Biochemist: The target is the bacterial phosphocarrier protein HPr: MHKKTIMLNSDEGLHARPAAKFVQKANKYQSEIEIEFCGSRVNGKSIIGIMSLGAYPGENITIMANGVDEKKAVEDLINFLQSGYKEI

The starting antibody Fv, numbered sequentially along each chain, is: VH: EVQLLESGGGVVQPGGSLRLSCAASGFTDNFPFSNWVRQAPGRGLEWVSAINWSGTITYYADSVKGRFTISRDNSKNTLYLQMNSLRAEDTAVYYCAKRVGKRVSPDDYELTDYWGQGTLVTVSS VL: DIVMTQSPLSLPVTPGEPASISCRSSQSLLADDIVILLDWYLQKPGQSPQLLIYLASYRASGVPDRFSGSGSGTDFTLKISRVEAEDVGVYYCMQDLQDHQTFGQGTRLEIK

All structures and binding effects here are computed, so however plausible, they are not measurements.

What happens with heavy-chain F33I and Y109L plus light-chain Y54I?

Structural biologist: Predicted binding is weaker. In the parent, the best design so far, heavy-chain Phe33 touches the target's Tyr56, and light-chain Tyr54 its Ile48. Heavy-chain Tyr109 covers target Val42, Asn43, Ser46, Ile48 and Gly49, and hydrogen-bonds to the Asn43 backbone. Losing three aromatic rings may cost packing, but the variant has no reliable pose to inspect.

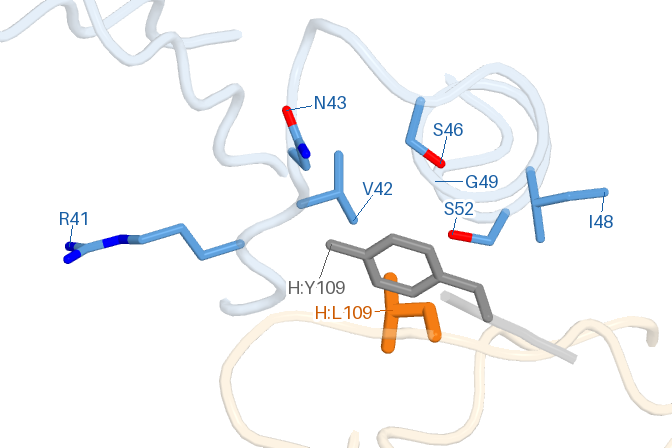
Heavy-chain Y109L near target Asn43, Ile48 and Gly49, with the old side chain gray, the new one orange and target residues blue. Each close-up shows one of several predicted models, with close polar atoms joined by dashes; a bond that most other predictions lack is treated as absent in the text.

Biochemist: How about heavy-chain W53V and R103Y with light-chain V35F?

Structural biologist: That step scores far below the parent. Heavy-chain Trp53 normally lies against target Phe37 and Cys38, heavy-chain Arg103 hydrogen-bonds to the target's Arg41 backbone, and light-chain Val35 meets its Ile47. The new pose is too uncertain to apportion blame.

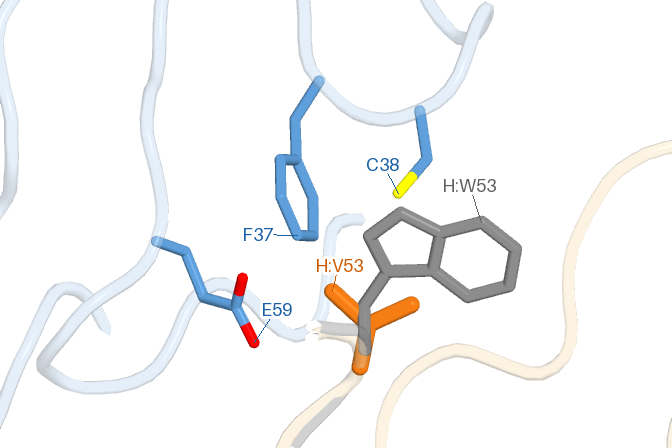
Heavy-chain W53V beside target Phe37, Cys38 and Glu59.

Biochemist: And heavy-chain W53R alone?

Structural biologist: It is predicted to destabilize the complex. Arginine keeps tryptophan's contacts and adds a salt bridge to target Glu59, though heavy-chain Pro32 loses target Phe37. I infer that a broad ring suits this hydrophobic patch better than a flexible, charged side chain.

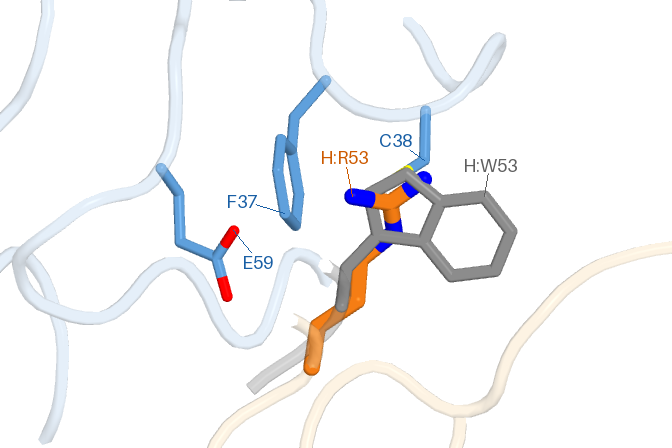
Heavy-chain W53R with target Phe37, Cys38 and Glu59.

Biochemist: What does light-chain A31I do, in CDR-L1?

Structural biologist: Predicted binding is essentially unchanged. Both side chains touch target Arg17, and the extra bulk finds no new partner. Alanine stays.

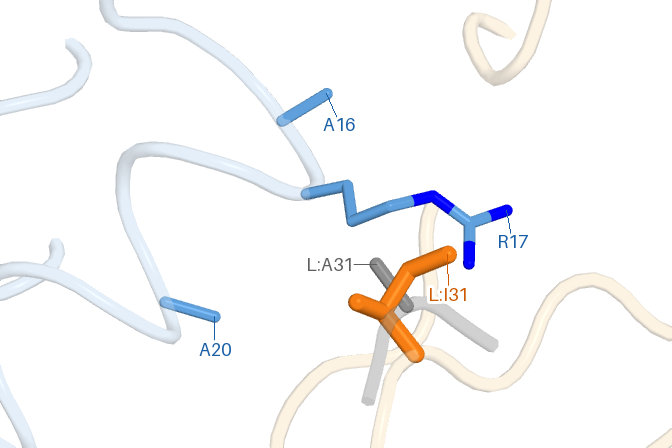
Light-chain A31I near target Ala16, Arg17 and Ala20.

Biochemist: What about light-chain D99F, in CDR-L3?

Structural biologist: Predicted binding is stronger, and this becomes the parent. Aspartate had no stable partner, whereas phenylalanine reaches target Glu12, His15, Tyr56 and Pro57. Burying a ring among these residues, and removing a negative charge near Glu12, probably outweighs the hydrogen bond lost by heavy-chain Arg103.

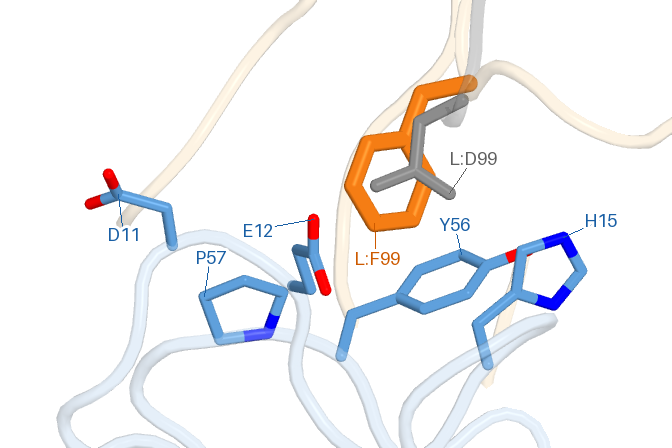
Light-chain D99F among target Glu12, His15, Tyr56 and Pro57.

Biochemist: Does heavy-chain Y59F, in CDR-H2, matter?

Structural biologist: It scores level with the parent and is not kept. Either ring only grazes target Pro57, so the hydroxyl seems dispensable. A new salt bridge between light-chain Asp32 and target Arg17 brings no net gain.

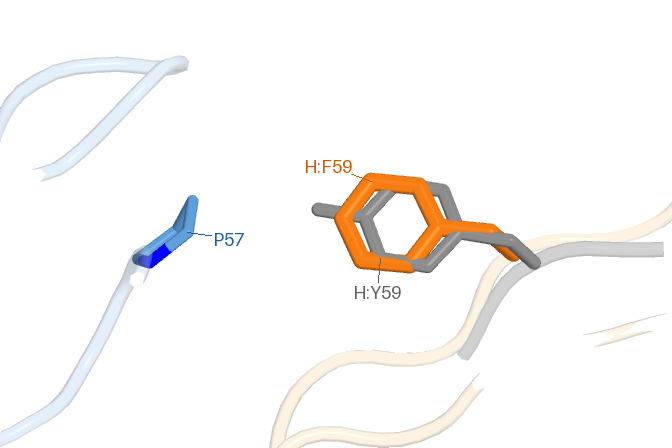
Heavy-chain Y59F beside target Pro57.

Biochemist: Suppose heavy-chain Y59F comes with light-chain I34F and Y54E?

Structural biologist: Together they score below the parent. Light-chain Phe34 adds target Val23 to isoleucine's contacts with Ala20 and Gln24, but the glutamate at framework position 54 gives up target Ile48 and only brushes Met51. Since Y59F alone was neutral, suspicion falls on the light-chain pair, perhaps on placing a charge by hydrophobic residues.

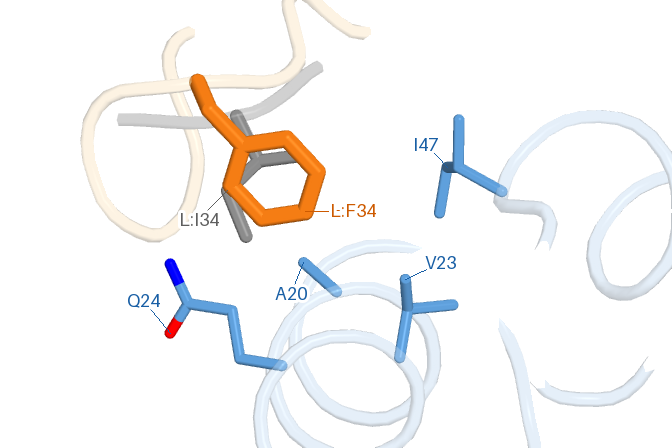
Light-chain I34F near target Ala20, Val23 and Gln24.

Biochemist: And light-chain V35I, Y54I and D96Q?

Structural biologist: These are predicted to destabilize the complex. On the light chain, Ile35 gains target Ala20, Gln96 keeps the backbone hydrogen bond to target His15, and Ile54 has no lasting contact. Losing tyrosine's cover over target Ile48 is again a plausible cost, though this step does not isolate it.

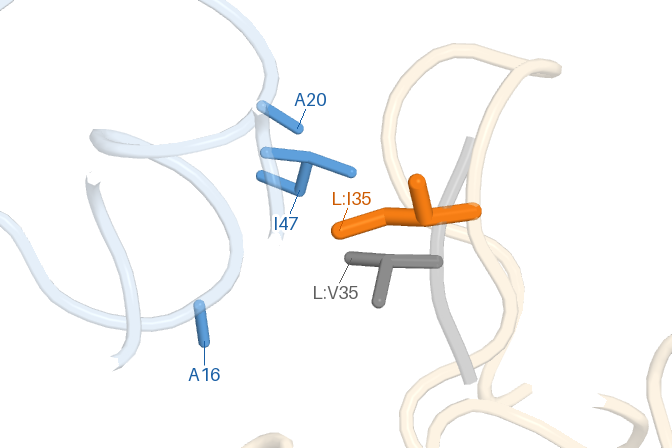
Light-chain V35I beside target Ala20 and Ile47.

Biochemist: What comes of light-chain V35A, L37F and Q98E?

Structural biologist: The trio scores above the parent, and all three carry forward. Light-chain Leu37 touched only target Ala16, while phenylalanine also reaches Ile47 and Met51. Light-chain Ala35 still meets Ile47 and may leave room for the ring. Light-chain Glu98 just skims target His15 and Arg17. Fuller hydrophobic packing is a likely explanation, but the credit is shared.

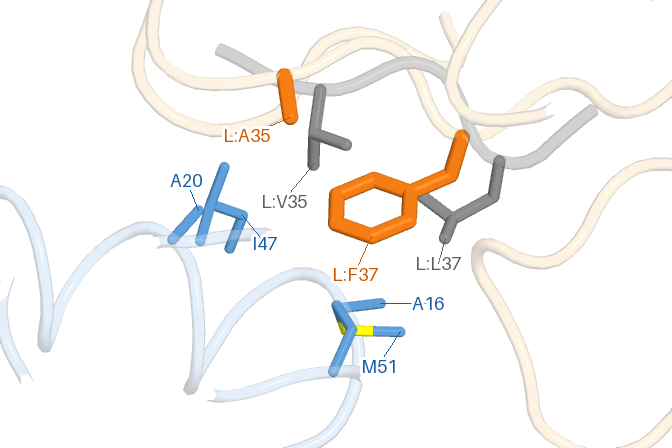
Light-chain L37F and V35A with target Ala16, Ile47 and Met51.

Biochemist: How do heavy-chain N30E and N52R fare with light-chain A31M?

Structural biologist: Predicted binding is much weaker, and the pose shifts. Heavy-chain Asn52 hydrogen-bonded to target Glu59 and the Pro57 backbone, but arginine goes to Glu12 and His15 instead. Heavy-chain Glu30 loses asparagine's contact with target Cys38, while light-chain Met31 adds target Ala20 and Lys21. Arginine may be too long for the compact CDR-H2 hydrogen-bond network.

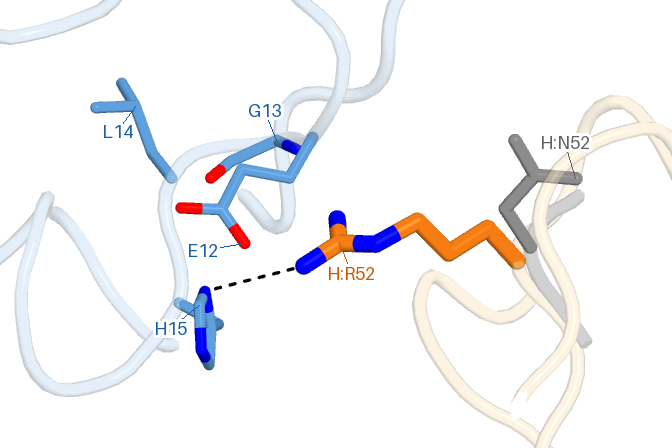
Heavy-chain N52R near target Glu12 and His15, with the old binder laid onto the new pose.

Biochemist: What about P32T, F33Y and Y109D, all heavy-chain?

Structural biologist: They score below the parent. Heavy-chain Thr32 loosens proline's contact with target Phe37 and Gly54, and Tyr33 still meets target Tyr56. The largest visible change is in CDR-H3, where Asp109 retains only target Gly49. A short, charged side chain probably cannot replace tyrosine's broad coverage and hydrogen bond.

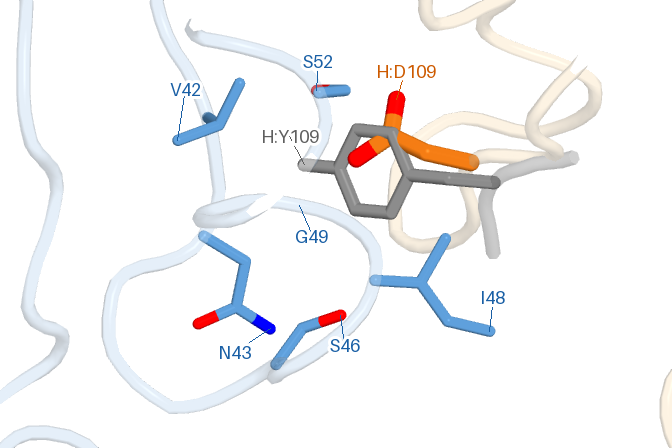
Heavy-chain Y109D near target Asn43, Ile48 and Gly49.

Biochemist: And heavy-chain P32V with light-chain D32A and D96I?

Structural biologist: That set is predicted to stabilize the complex and becomes the parent. Heavy-chain Val32 loses proline's contacts. Light-chain Ala32 gives up the salt bridge to target Lys21 but still touches it and gains Ala20. Light-chain Ile96 keeps only the backbone hydrogen bond to target His15, and light-chain Glu98 now forms a salt bridge with target Arg17. Shedding two carboxylates may lower the cost of stripping away water, though the contacts alone do not explain the gain.

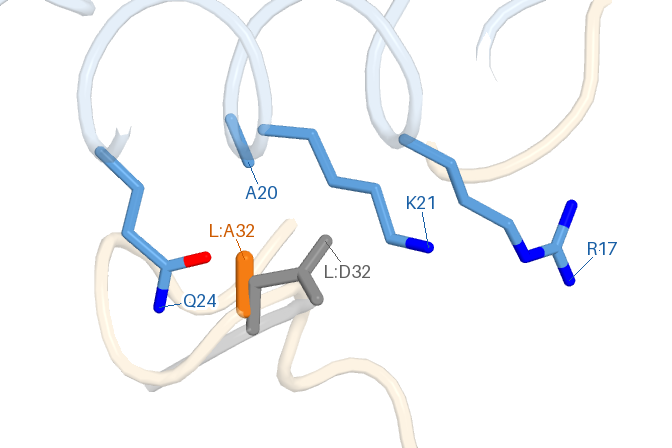
Light-chain D32A beside target Ala20, Lys21 and Gln24.

Biochemist: What happens with heavy-chain D29Y and Y109D plus light-chain E98H?

Structural biologist: Predicted binding is far weaker. Heavy-chain Asp109 again holds only target Gly49, and light-chain His98 loses the salt bridge to target Arg17. Heavy-chain position 29, which only brushed target Ser40, now has no steady partner. Disrupting two separate sites may explain the size of the drop.

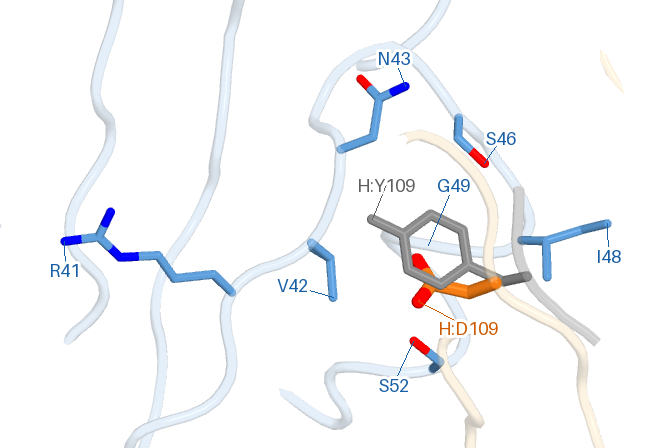
Heavy-chain Y109D with target Val42, Asn43, Ile48 and Gly49.

Biochemist: How about heavy-chain F33L and E110K with light-chain F99Y?

Structural biologist: The combination scores below the parent. Heavy-chain Leu33 still touches target Tyr56, and position 110 stays marginal beside target Ile48. Light-chain Tyr99 keeps target His15 but loses Glu12, Tyr56 and Pro57, and light-chain Ile96 loses its hydrogen bond. The added hydroxyl may fit poorly where phenylalanine sat.

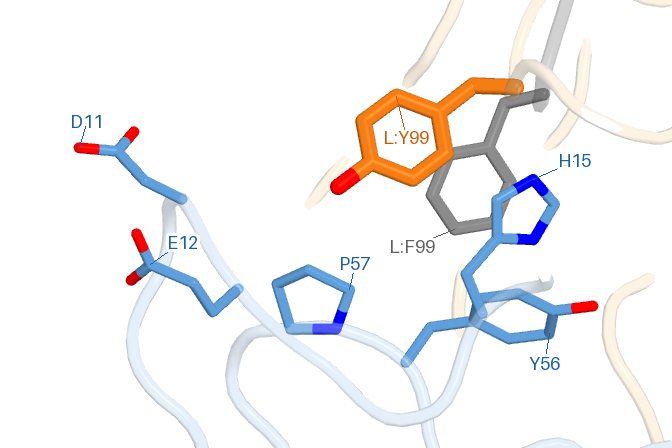
Light-chain F99Y near target Glu12, His15, Tyr56 and Pro57.

Biochemist: And light-chain A31L, A35V and F37T?

Structural biologist: They are predicted to destabilize the complex severely. Light-chain Leu31 adds target Ala16 and Ala20, and Val35 keeps target Ile47. But light-chain Thr37 scarcely reaches target Ala16, where phenylalanine covered Ala16, Ala20, Ile47 and Met51. Neighboring CDR-L1 contacts also disappear, suggesting that the ring helps seat the loop.

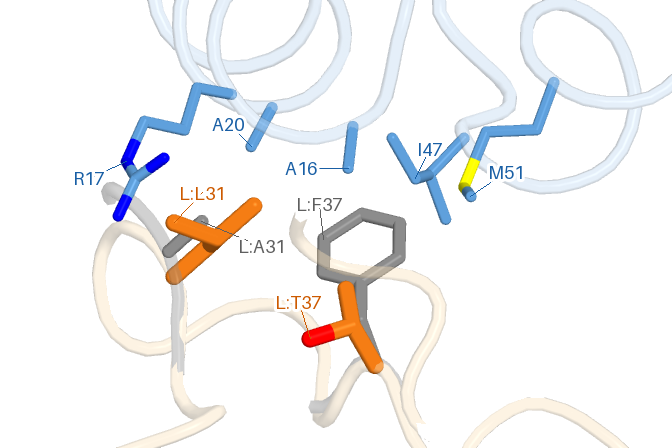
Light-chain F37T and A31L with target Ala16, Ala20, Ile47 and Met51.

Biochemist: Which design is best overall?

Structural biologist: The one with heavy-chain P32V and light-chain D32A, V35A, L37F, D96I, Q98E and D99F. Its predicted binding is far stronger than at the start, and its interface is confidently modelled: VH: EVQLLESGGGVVQPGGSLRLSCAASGFTDNFVFSNWVRQAPGRGLEWVSAINWSGTITYYADSVKGRFTISRDNSKNTLYLQMNSLRAEDTAVYYCAKRVGKRVSPDDYELTDYWGQGTLVTVSS VL: DIVMTQSPLSLPVTPGEPASISCRSSQSLLAADIAIFLDWYLQKPGQSPQLLIYLASYRASGVPDRFSGSGSGTDFTLKISRVEAEDVGVYYCMQILEFHQTFGQGTRLEIK

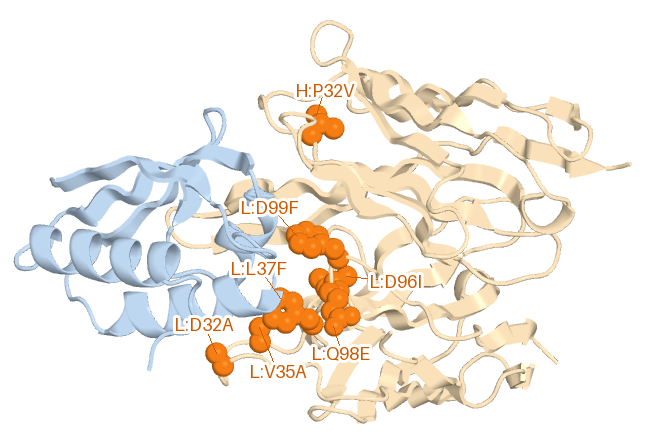
The final complex, with the target pale blue, the binder pale orange and side chains that differ from the start as orange spheres.

Biochemist: So what does this target want from a binder?

Structural biologist: The predictions favor aromatic cover at several sites. Single replacements support light-chain Phe99 against target His15, Tyr56 and Pro57, and heavy-chain Trp53 against target Phe37 and Cys38. Combined replacements point, less directly, to light-chain Phe37 over target Ile47 and Met51, heavy-chain Phe33 against target Tyr56, and heavy-chain Tyr109 and light-chain Tyr54 around target Ile48.

Among polar contacts, they favor short hydrogen-bonding side chains at heavy-chain 52 and 54 for target Glu59, and an acid at light-chain 98 for target Arg17. Nonpolar residues suit light-chain 32 and 96, whose hydrogen bonds come from the backbone. The predictions argue against shrinking the key rings, putting charges on hydrophobic patches, or assuming that an extra salt bridge will help.